Biochemist: The target is an MmcQ/YjbR family DNA-binding protein from Paenibacillus: MNIAEARAIALALPGTEETDHGGKPSFRVNGKIFAIIQADGRTLTVKTTKEERALLASAKPETYGVPEGFAHLSYMHVRVETAEAGQVRELIEAAWGWVAPKKAVRAYFER

The starting nanobody, numbered sequentially along the chain, is: QVQLQESGGGLVQAGESLRLSCAASGGTFVVRIMGWFRQAPGKEREFVASIRRYTKIAYAMDFVKGRFTISRDNSKNTLYLQMNSLKPEDTAVYYCAAGYAPRNFGSAEDYDYWGQGTQVTVSS

Here is the predicted structure of the unmutated complex.
């Protein structure tokens, strides 16, 4: 998967707005960020849990990483070009589910 | 609507093994996470294990680690729980659960669909 495809997945999620975050594209629902495209144009940073991040970074360290200097925040770097496309979609959808209303999440998946 | 049907429960002796299955059906959509909860008489429903569809990341409670293994076969839309070295304390109704984007995978309210449950009884 490339970064343009990952961006398209994020923007297709209900209520998503793309805004600037320190010179980087960010994706939000009701002002709450769930994903950021990093300056390299190949890394997507997604909201997650520290537990999931630890498991993924251990299993596939070439793909999943802890943001340097930000381990205390529950975000994960995803190198989209080395990731499985289904995994990237699942992670973007899960990140969005953290910030979107539960009713909207259910409606999206049941469409 | 997603429908979940558990099977594989029964009566076994302590130390034996049992494999639970949960078949998911209905709708045209794909649930992202599936898991097992259990409820013993007079106790609250407790999380056992869950697994994501695509990353295959599995979460399990410490009290079952090393004894229980969760897996899923996405081609059959079926979830499994292999339970080894069973103890009387594992006696409970085991429920299959499914959801899309749970914020707390150990929390029952984050799962949208539930099976009817299958009884597991472990005699000493």
């Amino acid at each position: 998967m490339n970064i343009a495809e990952a961006r398209a997945i994020a923007l297709a999620l209900p209520g998503t707005e793309e805004t600037d975050h320190g010179g980087k594209p960010s994706f939000r629902v009701n002002g709450k960020i769930f994903a950021i495209i990093q300056a390299d144009g190949r890394t997507l940073t997604v909201k997650t849990t520290k537990e999931e991040r630890a498991l993924l970074a251990s299993a596939k360290p070439e793909t999943y990483g802890v943001p340097e200097g930000f381990a205390h925040l529950s975000y994960m770097h995803v190198r989209v070009e080395t990731a499985e496309a289904g995994q990237v979609r699942e992670l973007i959808e899960a990140a969005w589910g953290w910030v979107a209303p539960k009713k909207a999440v259910r409606a999206y998946f049941e469409r | 609507q997603v429908q979940l049907q558990e099977s594989g429960g029964g009566l076994v002796q302590a130390g034996e093994s049992l494999r639970l299955s949960c078949a998911a059906s209905g709708g045209t959509f794909v649930v992202r996470i599936m898991g097992w909860f259990r409820q013993a008489p007079g106790k609250e429903r407790e999380f056992v294990a869950s697994i994501r569809r695509y990353t295959k990341i599995a979460y399990a409670m410490d009290f079952v680690k090393g004894r229980f293994t969760i897996s899923r076969d996405n081609s059959k839309n079926t979830l499994y729980l292999q339970m080894n070295s069973l103890k009387p304390e594992d006696t409970a109704v085991y429920y299959c659960a499914a959801g899309y984007a749970p914020r707390n995978f150990g929390s029952a309210e984050d799962y949208d669909y539930w099976g009817q449950g299958t009884q597991v009884t472990v005699s000493s």

Structural biologist: All structures and binding effects here are computed and would need confirming by experiment.

Biochemist: How do the binder changes F29Y and A58Y together affect recognition of the target?

Structural biologist: Predicted recognition suffers. F29 in CDR1 has no steady contact, and A58 in CDR2 only grazes target L55. The candidate has no reliable pose, so the contacts cannot say which change is responsible.

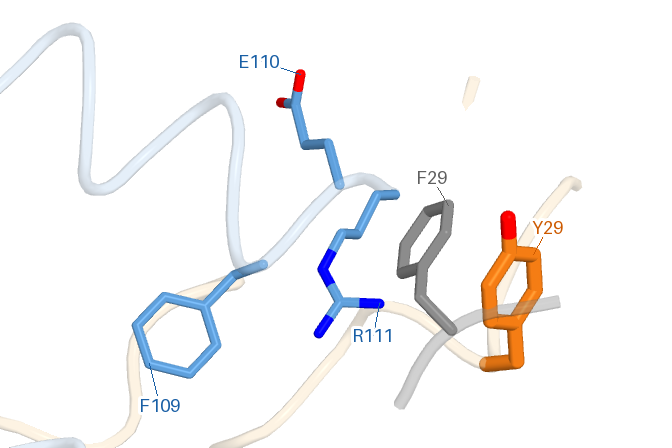
F29Y near target F109, E110 and R111, with the old side chain gray, the new one orange and target residues blue. Throughout, dashed lines are the polar contacts of just the one model drawn; the discussion ignores those that don't recur across predictions.

Biochemist: Is A101F, in CDR3, a gain, a loss or neutral for binding?

Structural biologist: A predicted loss. A101 lightly brushes target A94, G97 and V105, and with phenylalanine the binder cannot be placed confidently. There may be too little room for a ring.

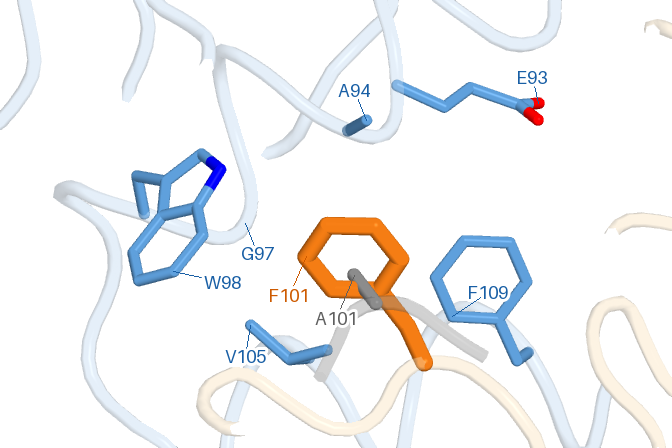
A101F among target E93, A94, G97, W98, V105 and F109.

Biochemist: Do R32F and Y54F make the binder stick better?

Structural biologist: No, predicted binding is far worse, with no dependable pose. R32 in CDR1 forms a salt bridge with target E93 and rests on F109. Y54 in CDR2 lies against target G86, Q87 and E90. Phenylalanines remove a charge and a hydroxyl, and either could matter.

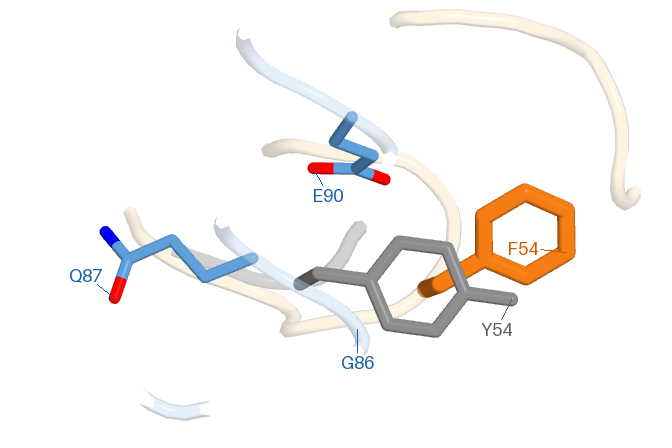
Y54F beside target G86, Q87 and E90.

Biochemist: Do R53A and R103K make it a weaker binder?

Structural biologist: Stronger, in fact, by prediction, so this becomes the current lead. Position 53 in CDR2 hydrogen-bonds to target E90 through its backbone, which alanine does too. In CDR3, R103 bonds to the backbone of target G97, W98 and A100, while lysine keeps only the bond and packing with W98. Fewer bonds do not explain a gain, and neither change can be credited alone.

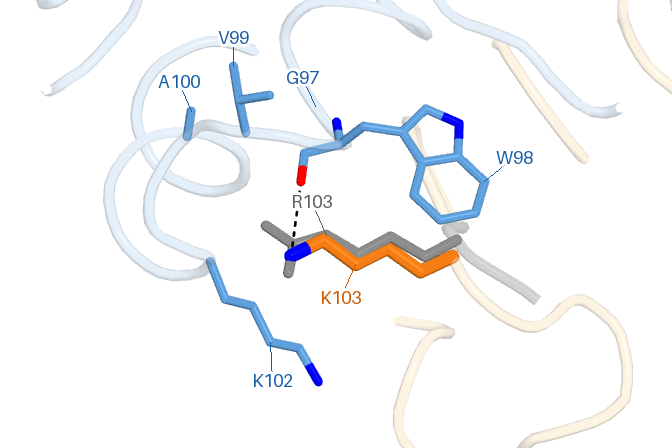
R103K beside target G97, W98, V99, A100 and K102.

Biochemist: What do R52N and T55Q, both in CDR2, do to recognition?

Structural biologist: Predicted recognition suffers badly, and the pose becomes uncertain. In the current lead, R52 forms a salt bridge with target E52. T55 nestles against target L56, Q87 and L91, bonding to E90 through backbone and side chain. Asparagine lacks the charge, and glutamine may be too long for threonine's niche.

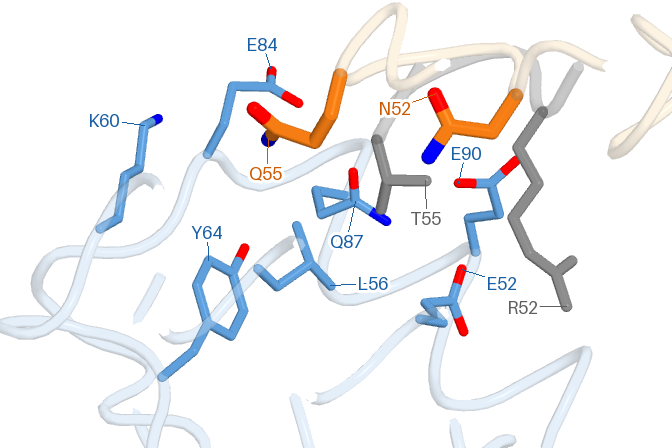
T55Q and R52N with target E52, L56, Q87 and E90.

Biochemist: How would you label R52A with D110Y: gain, loss or neutral?

Structural biologist: A large predicted loss, again without a trustworthy pose. D110 in CDR3 only skims target K102 in the current lead, whereas R52 lies against target E52 and E90. I suspect the missing positive charge between those glutamates, though D110Y may contribute.

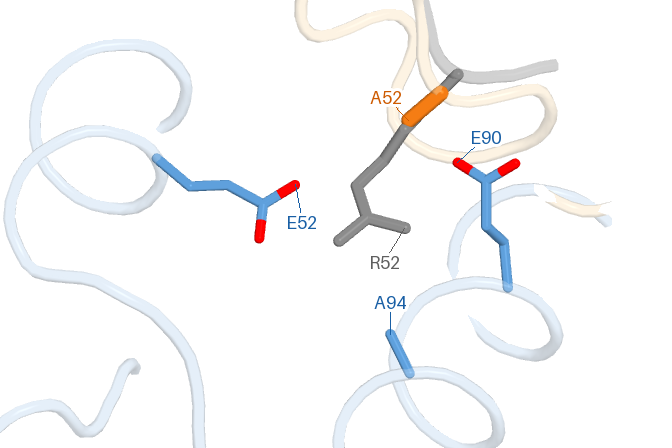
R52A, laid onto the earlier design's pose, with target E52, E90 and A94.

Biochemist: Does I57V help the binder stick?

Structural biologist: Yes, predicted binding improves, giving a new current lead. I57 in CDR2 touches target E52, L55 and L56, and the shorter valine keeps E52 and L56. Binder Y59 and K103 lose their hydrogen bonds to target E52 and W98, respectively, so the contacts do not account for the gain.

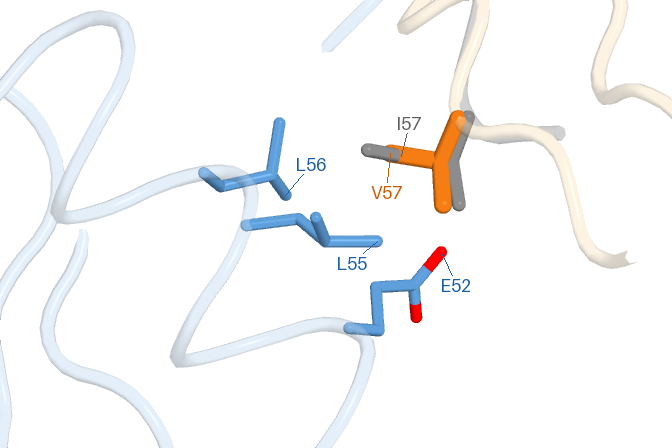
I57V against target E52, L55 and L56.

Biochemist: Is the binder weaker with Y54F and Y100L?

Structural biologist: Yes, much weaker in the prediction, with no settled pose. Y54 covers target G86, Q87 and E90, while Y100 in CDR3 leans on target F109 and E110. Both hydroxyls and one ring go at once, so I cannot divide the blame.

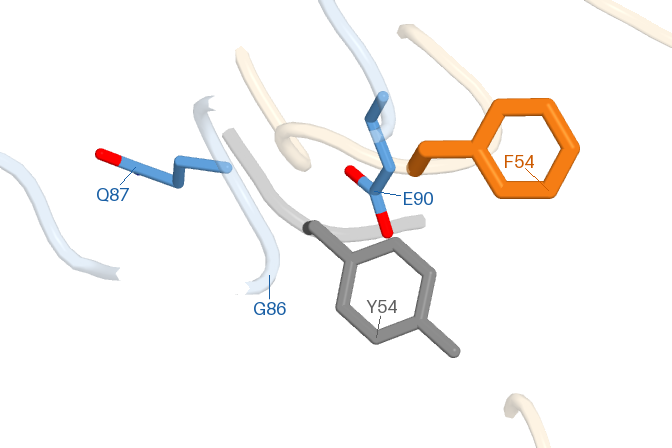
Y54F next to target G86, Q87 and E90.

Biochemist: How does recognition respond to V31L and G106R?

Structural biologist: Predicted recognition improves, and both enter the current lead. Position 31 in CDR1 makes no steady contact before or after. Nor does G106 in CDR3, but arginine there reaches target E51 in a salt bridge, and binder Y59 regains its bond to target E52. The new charge pair is a plausible cause, though it is not isolated.

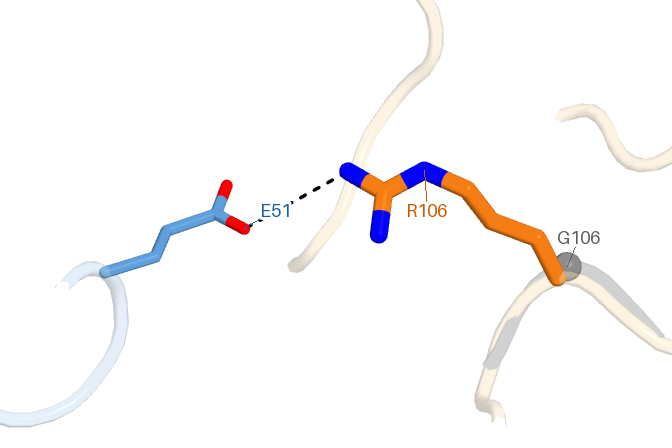
G106R with target E51.

Biochemist: Gain, loss or neutral for R52K with Y59A?

Structural biologist: A computed loss. Lysine keeps the salt bridge to target E52 and the packing on E90. Y59 in CDR2 lies on target E51 and E52 and hydrogen-bonds to E52, whereas alanine hardly reaches E51. That lost coverage is the likelier cause.

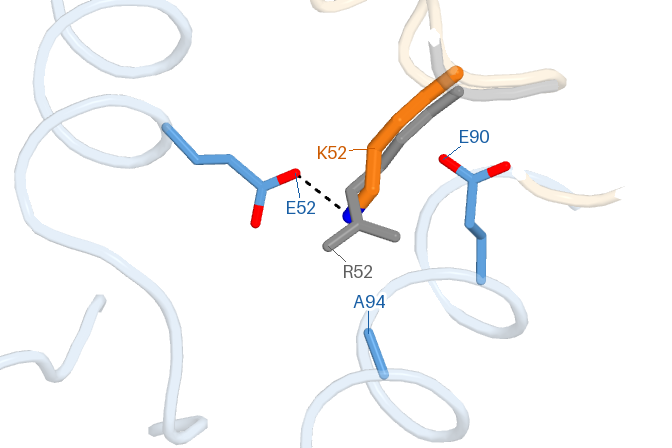
R52K with target E52, E90 and A94.

Biochemist: Does D110M give a tighter grip?

Structural biologist: No, predicted binding worsens. In the current lead, binder D110 forms a salt bridge with target K102. Uncharged methionine finds no steady partner, which suggests the charge pair is useful.

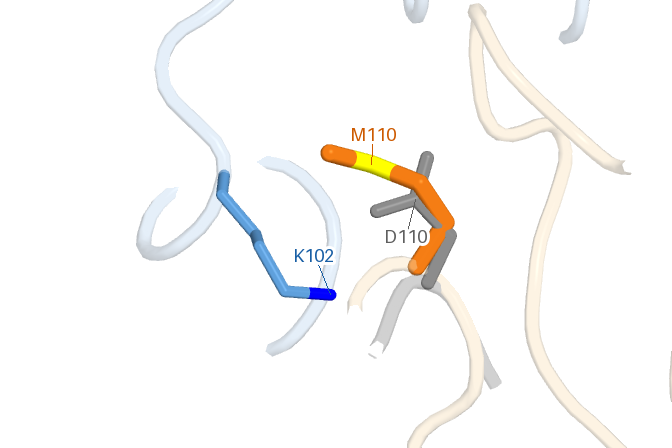
D110M near target K102.

Biochemist: Do A58F and Y100S weaken the binder?

Structural biologist: Yes, it is predicted to be weaker. Position 58 still only grazes target L55. Serine at 100 keeps tyrosine's contact with target F109 but loses E110. Binder Y59 and A101 gain some packing, but binder D112 now sits near target E110. Lost ring coverage and repulsion between those acids may both count.

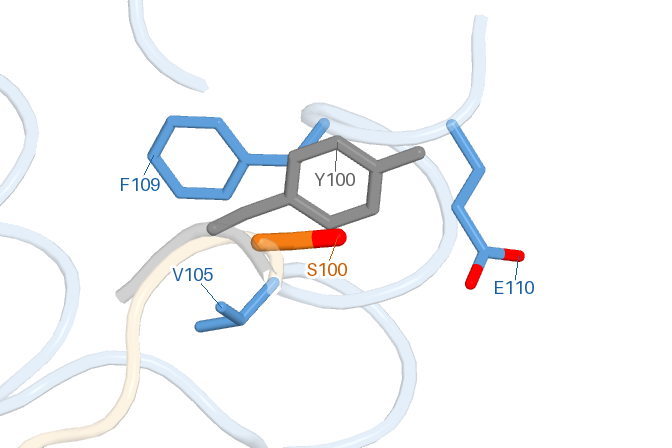
Y100S beside target V105, F109 and E110.

Biochemist: What is the effect of F29D and R52K on recognition?

Structural biologist: Predicted recognition is essentially the same, and the current lead stays. F29 by now touches target E110, a contact aspartate gives up. K52 preserves the salt bridge to target E52. Binder K103 gains a bond to target G97, while Y59 loses its bond to target E52. Lysine thus seems acceptable at 52, which points to Y59A in the earlier pair.

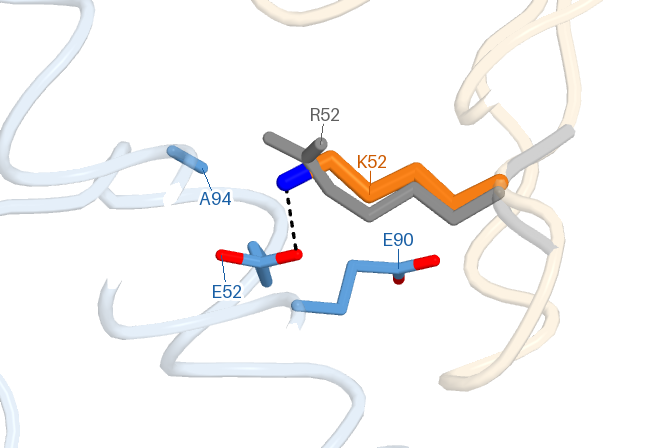
R52K alongside target E52, E90 and A94.

Biochemist: Which label fits Y54S with V57L?

Structural biologist: A large predicted loss, with no credible pose. Serine removes the ring lying on target G86, Q87 and E90. Leucine adds bulk where V57 meets target E52 and L56. Either could unsettle CDR2.

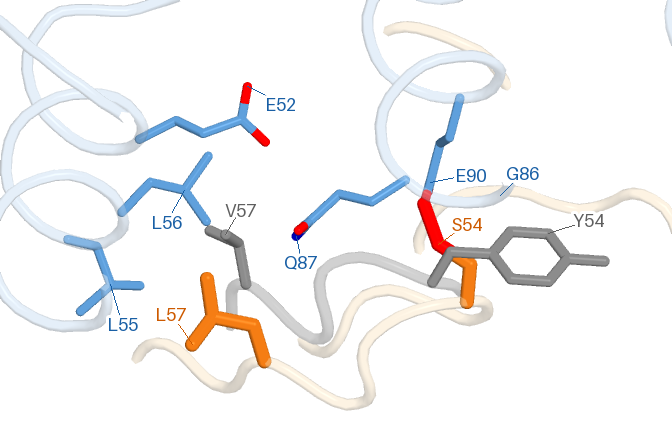
Y54S and V57L with target E52, L55, L56, G86, Q87 and E90.

Biochemist: Does Y54L alone make it stick better?

Structural biologist: No, binding is predicted to worsen. Leucine touches the same target residues and keeps the backbone bond to E90, but the one to Q87 goes, while binder R32 gains contact with target E90. Tyrosine may hold the loop in a better position.

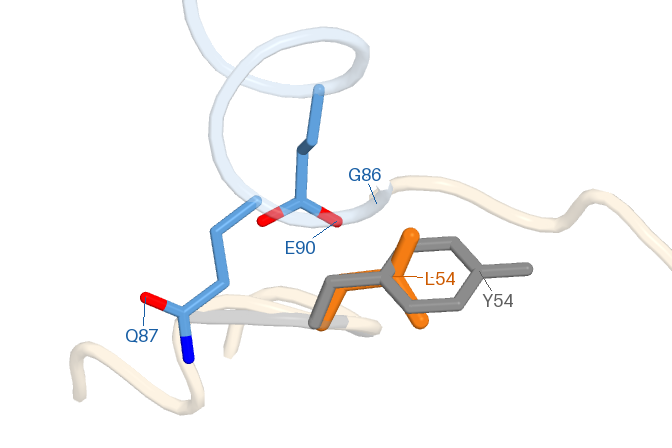
Y54L against target G86, Q87 and E90.

Biochemist: Would V30S and Y59L leave a weaker binder?

Structural biologist: No, a stronger one by prediction, and it becomes the current lead. V30 in CDR1 has no steady contact, but serine touches target F109. L59 gives up tyrosine's hydrogen bond, keeps target E51 and E52, and adds L55, a natural hydrophobic partner. Binder K103 gains a bond to target G97, and R52 loses some packing on target E52. Coverage at 59 may matter more than the hydroxyl, though the two changes cannot be separated.

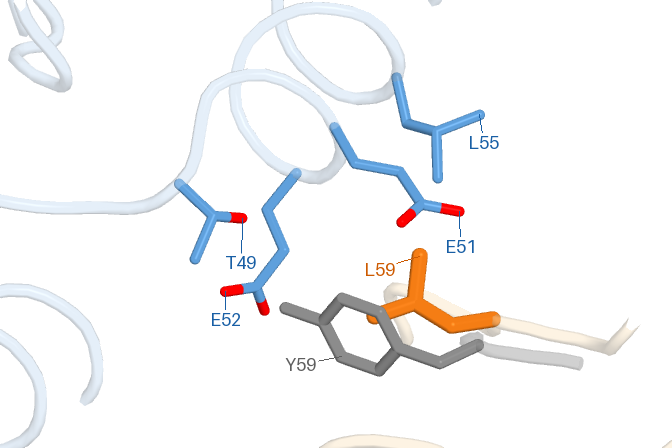
Y59L with target T49, E51, E52 and L55.

Biochemist: How do A53Y and V57F affect recognition?

Structural biologist: Predicted recognition suffers. Position 53 keeps its backbone bond to target E90. F57 leaves target L56 for E51 and L55 while still touching E52. Binder L59 loses target E51 and E52, and Y54 loses its bond to target Q87. The ring at 57 may be crowding out its neighbor.

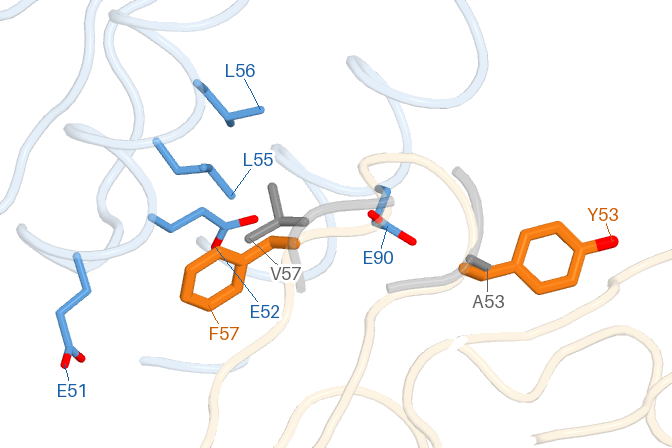
V57F and A53Y with target E51, E52, L55, L56 and E90.

Biochemist: And Y54R with Y113R: gain, loss or neutral?

Structural biologist: A large predicted loss. R54 retains only packing on target E90, losing G86, Q87 and both backbone bonds. Binder T55 also loses a bond to target E90 and contact with L91. In CDR3, R113 turns tyrosine's hydrogen bond with target E110 into a salt bridge, but sits near the like-charged target R106. Further salt bridges appear, from binder R52 to target E90 and binder D112 to target R106, yet apparently cannot offset the disruption.

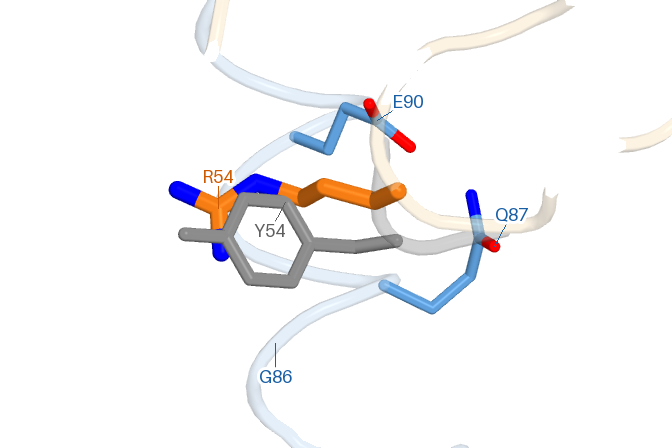
Y54R beside target G86, Q87 and E90.

Biochemist: Which design is best overall?

Structural biologist: The one carrying V30S, V31L, R53A, I57V, Y59L, R103K and G106R. It has a confident modelled interface and is predicted to bind far better than the start: QVQLQESGGGLVQAGESLRLSCAASGGTFSLRIMGWFRQAPGKEREFVASIRAYTKVALAMDFVKGRFTISRDNSKNTLYLQMNSLKPEDTAVYYCAAGYAPKNFRSAEDYDYWGQGTQVTVSS

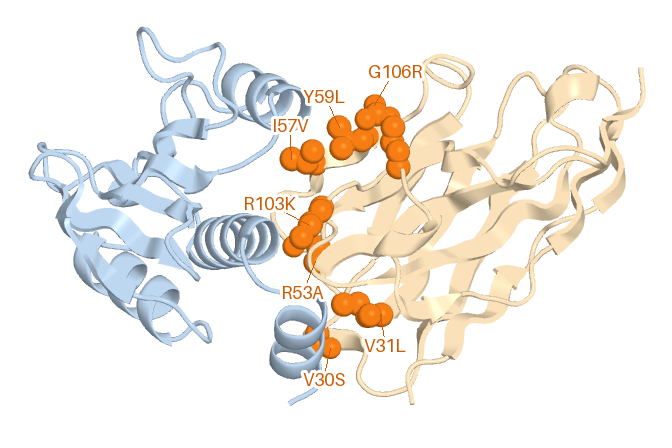
The final complex, with the target pale blue, the binder pale orange and side chains that differ from the start as orange spheres.

Biochemist: What does this target want from a binder?

Structural biologist: The predictions favor CDR2 fitted closely to an acidic, helical surface. Binder positions 53 to 55 offer backbone bonds to target E90, with alanine sufficient at 53, tyrosine preferred at 54 and threonine tucked in at 55. Valine at 57 and leucine at 59 cover the patch around target L55 and L56.

They also favor well-placed charges: arginine or lysine at binder 52 for target E52, and arginines at 32 and 106 for target E93 and E51. Aspartate at binder 110 is worth keeping, although its bridge to target K102 comes and goes. Binder K103 meets the target backbone around W98, while S30, Y100 and Y113 together engage target F109 and E110.

The changes to avoid are replacing binder Y54, removing the charge at 52 or 110, shrinking 59 or 100, and adding bulk at 57 or 101. Several of those warnings rest on paired changes, so the firmest predictions are those against Y54L, D110M and A101F, and for valine over isoleucine at 57.